Side-chain replacements in a nanobody modelled against a halobacterial putative gamma-glutamylcyclotransferase

The target is a putative gamma-glutamylcyclotransferase from Halobacteria.

Target sequence: MTVEHTCFVYGTLTDPARVEAVVGSADAAHLGPAILDGLHRVEGEYPTLAPGGSVEGSLLAVDDPGLDALDEYEGVDRGLYVRVAVSCSHPEVDADCVWTYVGEPTRLDAAAEWPGDRSFESRVQDGVADCTVVGPRS

Starting nanobody, numbered sequentially along the chain: QVQLAESGGGLVQPGGSLRLSCSASGGLFSLMIMGWYRQAPGKQRELVASITDIRPVRTNYADSVKGRFTISRDNVEKRVYLEMNNLKPEDTAVYYCNADILNVDYWGQGTQVTVSS

Modelled complex:
Amino acid sequence: MTVEHTCFVYGTLTDPARVEAVVGSADAAHLGPAILDGLHRVEGEYPTLAPGGSVEGSLLAVDDPGLDALDEYEGVDRGLYVRVAVSCSHPEVDADCVWTYVGEPTRLDAAAEWPGDRSFESRVQDGVADCTVVGPRS
Amino acid sequence: QVQLAESGGGLVQPGGSLRLSCSASGGLFSLMIMGWYRQAPGKQRELVASITDIRPVRTNYADSVKGRFTISRDNVEKRVYLEMNNLKPEDTAVYYCNADILNVDYWGQGTQVTVSS
């Protein structure tokens, strides 16, 4: 596999069997546990993230078709989640950034707020500028 | 929230066939990864088959059921099916419908399948 994309996931996609169901077994690899510093998980009808704190999850490596499948699973083209880049300093990742998915709070019935007046995606992009995906703590 | 209901279980002789059905309500069915899991007495729940409605549509099967079981879905009726052929005593289990949508798992109550001579 030519590793083209790394994603931080924090829900059912942390289970390898679910990743295989979404992207197919040949085109995905689990890179192990990770922590996203600077965001925390918020429950709603479906989970999302909000500024502050930290959240445990996992890293996935996928190719272009795999990333398309993840976008569809997360309903990106329906406006349910946005895919944004977050800085990364994880021992299993060579790239400077990884992708993650943040759900639109109103659409997910979640009590999360992202500062700013621009589009949801822009507000999330601004809000994660100081966040970092790191390896698991002891 | 998503609710799942299974039907179609029962008692069948070895070599026989059954068709399980699961109806889904709530949520966006087109975003659900649907699946069947089973749990035999004294064993852990295991994946039997899963199916996406994501491009491309993908199916996945446990090695023990490949060639004998077929999963399918009906997006109009919001149902998923498991066609089970050439049933064996080791297929005896409670079969559970599963839906995975937007990072959340939902489970049905299960339906008993018993294969005995």

All structures and outcomes described here are computed predictions, not laboratory measurements.

1. The starting nanobody is the first reference, and this step replaces its L with F at position 31, R with Y at 58 and N with I at 98. L31 (CDR1) lies against target R78, R58 (CDR2) rests on target G24, and N98 (CDR3) hydrogen-bonds to target R18. The variant ranks worse and cannot be placed reliably. Isoleucine cannot make the bond to R18, but any of the three replacements could be responsible.

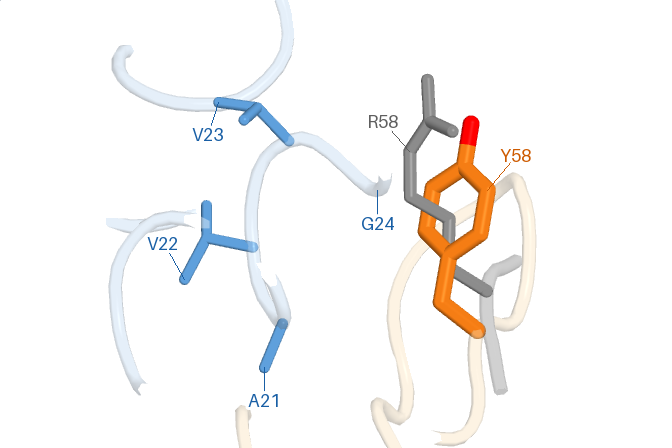
R to Y at position 58 near target A21, V22, V23 and G24, with the old side chain gray, the new one orange and the target blue. Each close-up shows one of several predicted models, with close polar atoms joined by dashes; the discussion ignores those that don't recur across predictions.

2. S changes to T at position 30 and N to S at 103. S30 hydrogen-bonds to target R78, while N103 contacts target G11 and P47 and hydrogen-bonds to E74 and, through backbone, Y73. The pair is predicted to be deleterious, and the binding mode becomes uncertain. Serine may be too short to span the partners of N103, although its effect is not isolated.

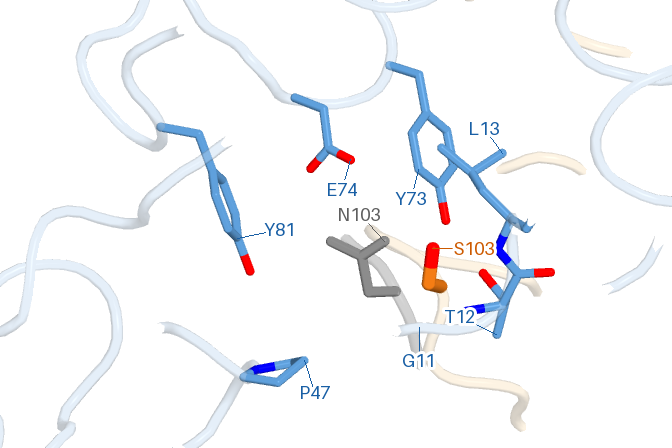
N to S at position 103, overlaid on the reference pose, with target G11, P47, Y73 and E74.

3. The replacement is L to E at position 102, where the CDR3 leucine sits among target Y46, E74, L80 and Y81. This design ranks worse, with no dependable pose. A carboxylate probably suits neither the largely nonpolar surroundings nor the nearby charge of E74.

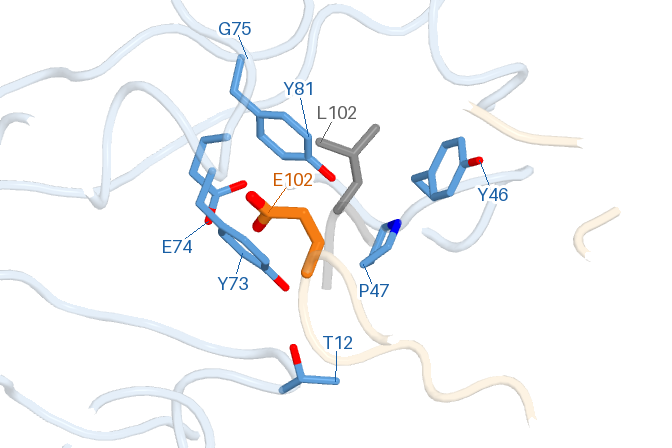
L to E at position 102, overlaid on the reference pose, with target Y46, E74 and Y81.

4. D becomes Q at position 105, where the aspartate forms a salt bridge with target R18. The prediction is deleterious, and the complex is no longer well defined. Glutamine can hydrogen-bond but is uncharged, which suggests that the ion pair matters.

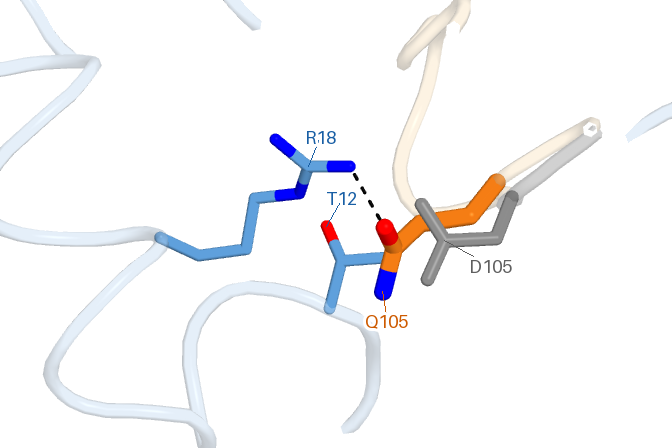
D to Q at position 105, with target T12 and R18.

5. Three CDR3 residues change: D to Y at position 100, N to I at 103 and D to Y at 105. Both aspartates pair with target R18, D100 also hydrogen-bonds to target T12 and Y73, and N103 bonds to target Y73 and E74. The result ranks worse and lacks a credible docked structure. Bulkier, uncharged side chains probably dismantle this polar network.

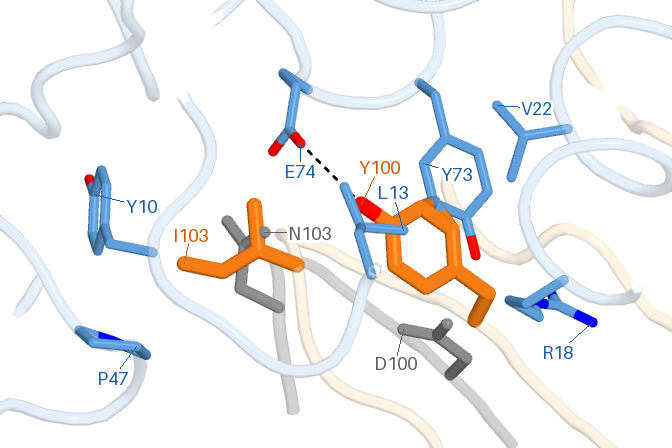
N to I at position 103 and D to Y at 100, with target R18, P47, Y73 and E74.

6. V is replaced by T at position 104, which leans on target Y46. The variant ranks better and becomes the reference. Threonine keeps that contact, while D100 loses some packing against target R18. A hydroxyl on a side chain of similar shape may suit a partly exposed site, but the contacts do not explain the gain.

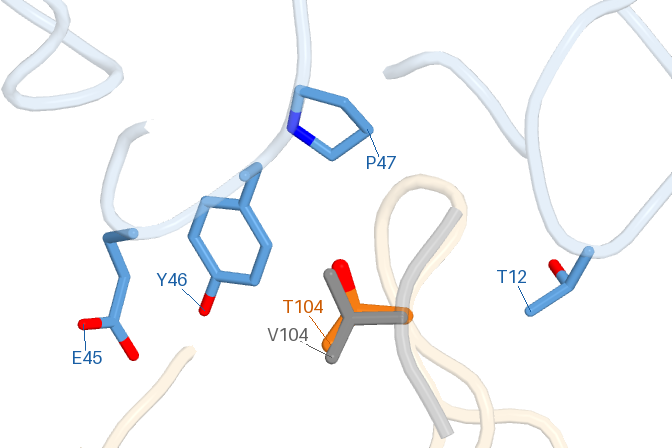
V to T at position 104, with target E45, Y46 and P47.

7. This step combines S to T at position 30, R to F at 58 and L to Y at 102. S30 bonds to target R78, R58 now lies on target V23, and L102 meets target Y46, E74, L80 and Y81. The combination is predicted to be strongly deleterious, leaving the nanobody's placement unresolved. T30 and an aromatic residue at 58 each recur from earlier setbacks, but neither is tested alone.

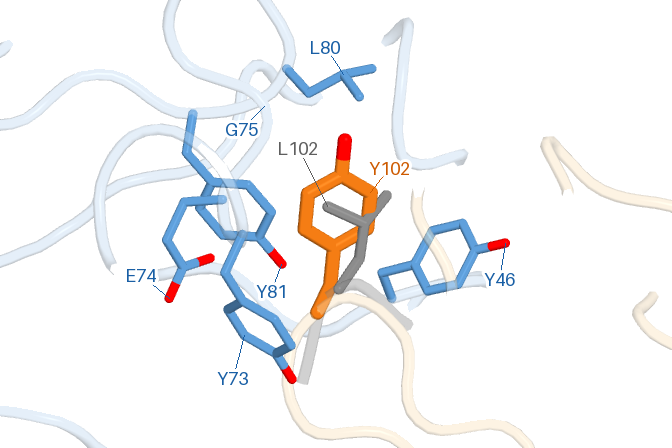
L to Y at position 102, overlaid on the reference pose, with target Y46, E74, L80 and Y81.

8. I changes to L at position 101, another CDR3 contact with target Y46. The design ranks far worse, and no trustworthy pose emerges. The contacts do not explain so large an effect from an isomer, though losing the beta branch might alter the loop's preferred shape.

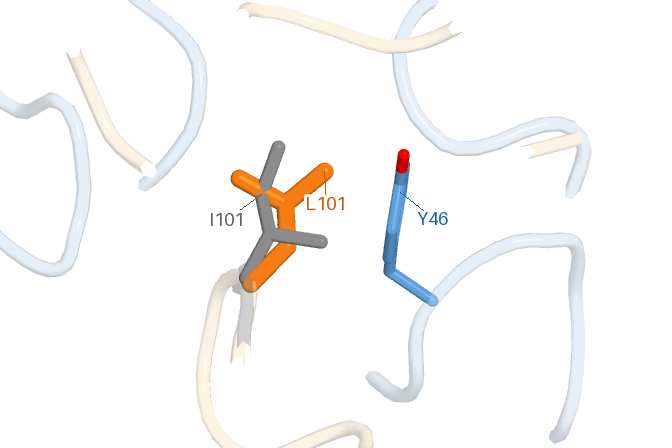
I to L at position 101, overlaid on the reference pose, with target Y46.

9. The replacements are L to F at position 28 in CDR1 and T to S at 52 in CDR2. The old residues only graze target R78 and A21, respectively. The pair ranks far better and is carried forward. F28 reaches target L80, while S52 remains marginal. Backbone hydrogen bonds appear from binder Q1 to target E45 and from binder L102 to target Y81, and T104 leaves target Y46. Added nonpolar contact from the ring is plausible as a cause, but the two replacements are not separated.

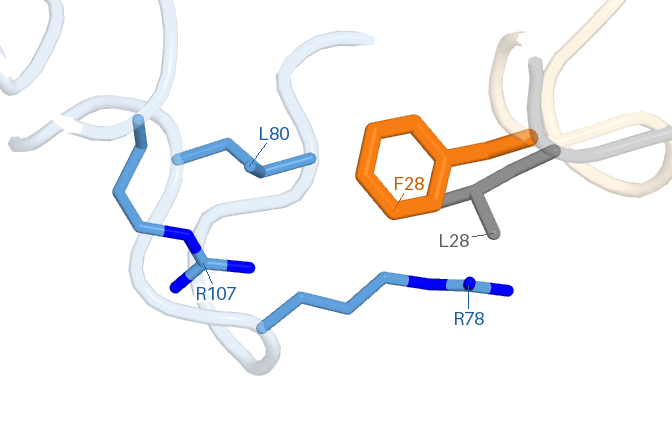
L to F at position 28, with target R78, L80 and R107.

10. L changes to N at position 31, S to L at 50 and I to L at 101. L31 rests on target R78, S50 has no consistent partner, and I101 touches target Y46. Predicted to be beneficial, this set becomes the reference. N31 hydrogen-bonds to target R78 and the E72 backbone, L50 covers target A17 and A21, and L101 retains Y46. Binder S52 gains a bond to the target A21 backbone and F28 settles against target R78, although several backbone hydrogen bonds elsewhere are lost. The new contacts may offset the cost of L101 seen in step 8, or that cost may depend on the surrounding sequence.

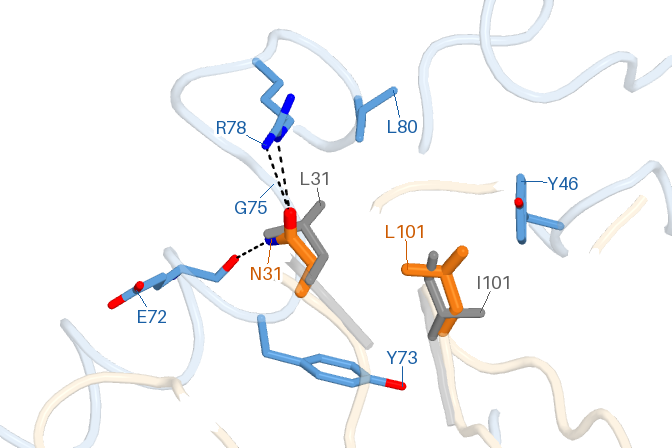
L to N at position 31 and I to L at 101, with target Y46, E72 and R78.

11. Here I becomes V at position 33, R becomes L at 55 and R becomes N at 58. I33 contacts target V22 and Y73, and R55 skims target E72. R58 runs along target A21 to G24, bonding to the V22 and V23 backbone. The variant ranks worse. V33 and N58 reach only target A21, L55 stays peripheral, and binder F28 and N31 lose their contacts with target R78. The shorter side chains at 33 and 58 probably cover too little of this helix end.

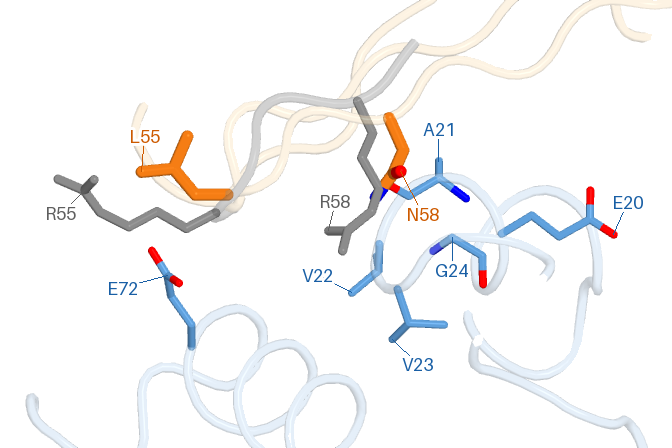
R to N at position 58 and R to L at 55, with target A21, V22, V23, G24 and E72.

12. I is replaced by R at position 33, the CDR1 residue that meets target V22 and Y73. The effect is predicted to be strongly deleterious, with no settled binding mode. A long, charged side chain probably fits poorly on this hydrophobic patch, especially near target R18.

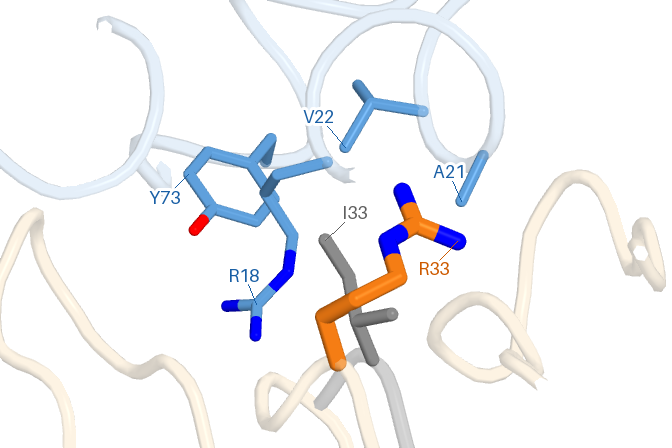
I to R at position 33, with target R18, V22 and Y73.

13. The step changes N to F at position 31, I to E at 54 and D to L at 100. N31 bonds to target E72 and R78, I54 sits against target V22, A69, E72 and Y73, and D100 links target T12, R18 and Y73. This design ranks far worse and cannot be docked with confidence. It removes two polar anchors and puts an acid beside target E72, and any of these could contribute.

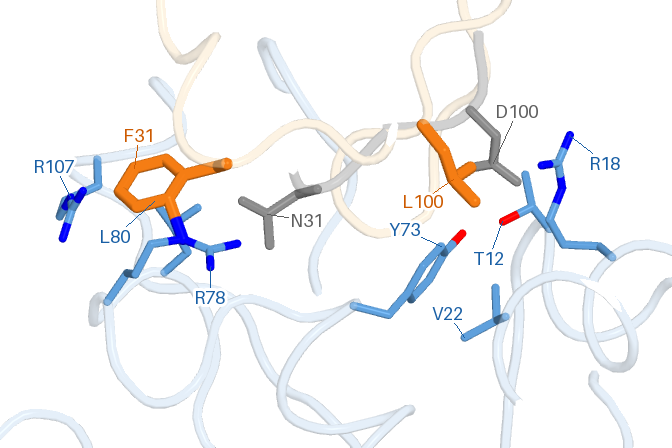
D to L at position 100 and N to F at 31, with target T12, R18, Y73 and R78.

14. D changes to N at position 53, P to T at 56 and L to F at 102. D53 is at the fringe of target E72, P56 makes no lasting contact, and L102 touches target Y46, E74, L80 and Y81. The variant ranks better and replaces the reference. F102 trades Y81 for target Y73 and G75, and binder R55 gains target D68 and A69, while N53 and T56 add no direct contacts. The ring may fill its site more fully, and removing a charge near E72 may also help.

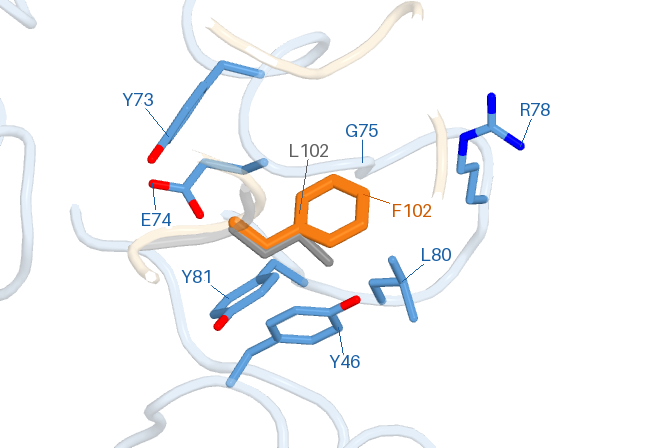
L to F at position 102, with target Y46, Y73, E74, G75 and L80.

15. F becomes V at position 102 and T becomes S at 104. Both old residues contact target Y46, and F102 also reaches target Y73, E74, G75 and L80. The prediction is deleterious. V102 touches only Y46 and Y81, S104 keeps Y46, and binder N31 loses its bond to target R78. An underfilled site at 102 is the likelier cause, although S104 may contribute.

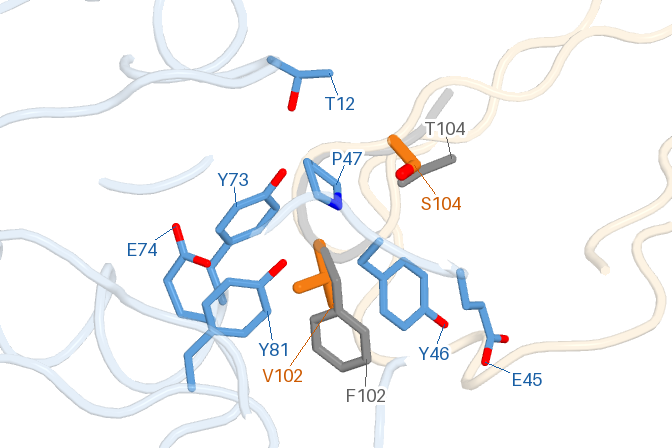
F to V at position 102 and T to S at 104, with target Y46, Y73, E74 and Y81.

16. The replacements are F to N at position 28, S to R at 52 and I to P at 54. F28 lies on target R78, S52 bonds to the target A21 backbone, and I54 contacts target V22, A69, E72 and Y73. Together they rank far worse. N28 and P54 hardly reach the target, R52 moves onto V22 and Y73, and binder R55 loses target D68 and A69. Arginine appears to be a poor substitute for the packing of I54, and proline may distort CDR2.

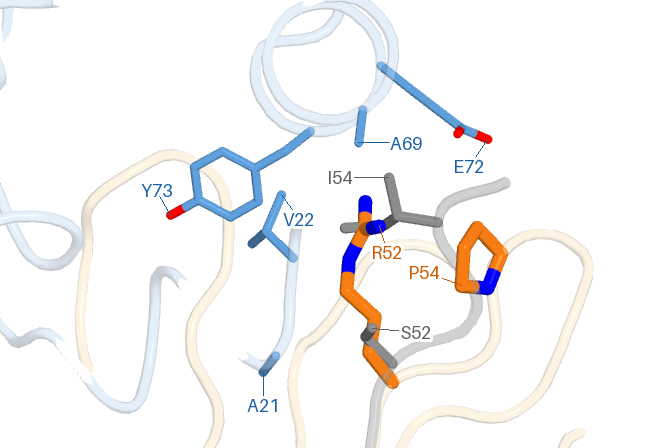
I to P at position 54 and S to R at 52, with target A21, V22, A69, E72 and Y73.

17. F changes to E at position 28, where the ring rests on target R78. The replacement is predicted to be neutral, and the reference is kept. E28 forms a salt bridge with R78, with small contact gains and losses elsewhere. The ion pair apparently compensates for the lost packing.

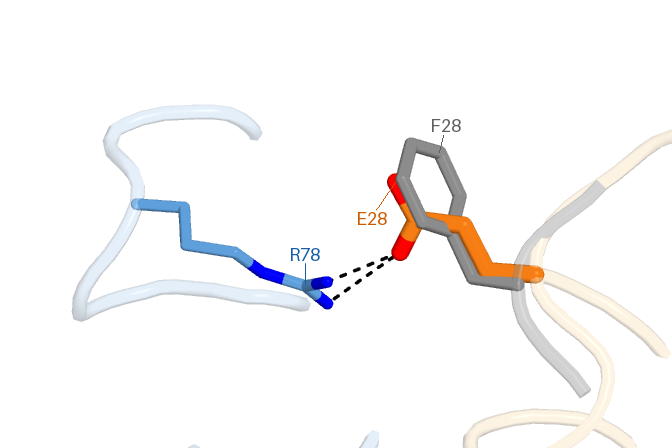
F to E at position 28, with target R78.

The best design is the reference from step 14, which carries the replacements from steps 6, 9, 10 and 14. It ranks far better than the start and has a confidently modelled interface.

Final nanobody sequence: QVQLAESGGGLVQPGGSLRLSCSASGGFFSNMIMGWYRQAPGKQRELVALISNIRTVRTNYADSVKGRFTISRDNVEKRVYLEMNNLKPEDTAVYYCNADLFNTDYWGQGTQVTVSS

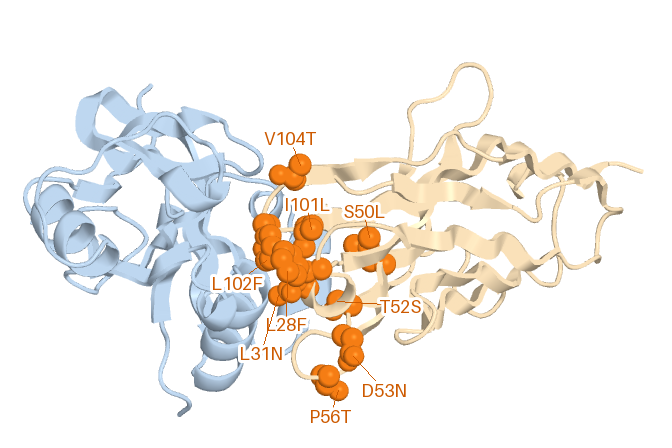
The final complex, with the target pale blue, the nanobody pale orange and side chains that differ from the start shown as orange spheres.

The predictions favor a binder whose CDR3 combines polar anchors with hydrophobic packing. Binder D100 and D105 pair with target R18, and N103 bonds to target Y73 and E74. A large nonpolar residue such as F102 suits the site between target Y46 and L80, with threonine preferred to valine at 104. Across the target helices, the favored binder places aliphatic I33, L50 and I54 over A17, A21, V22 and Y73, while the long R58 reaches the V22 and V23 backbone. Near target R78, it offers hydrogen bonds from S30 and N31, and either a ring or an acid at 28. Several of these preferences rest on combined replacements.

The clearest things to avoid are glutamate at binder position 102, arginine at 33 and loss of the charge at 105. Shorter side chains at 33, 58, 102 and 103 are disfavored in the combinations tried, and leucine at 101 is strongly deleterious alone despite its presence in the best design.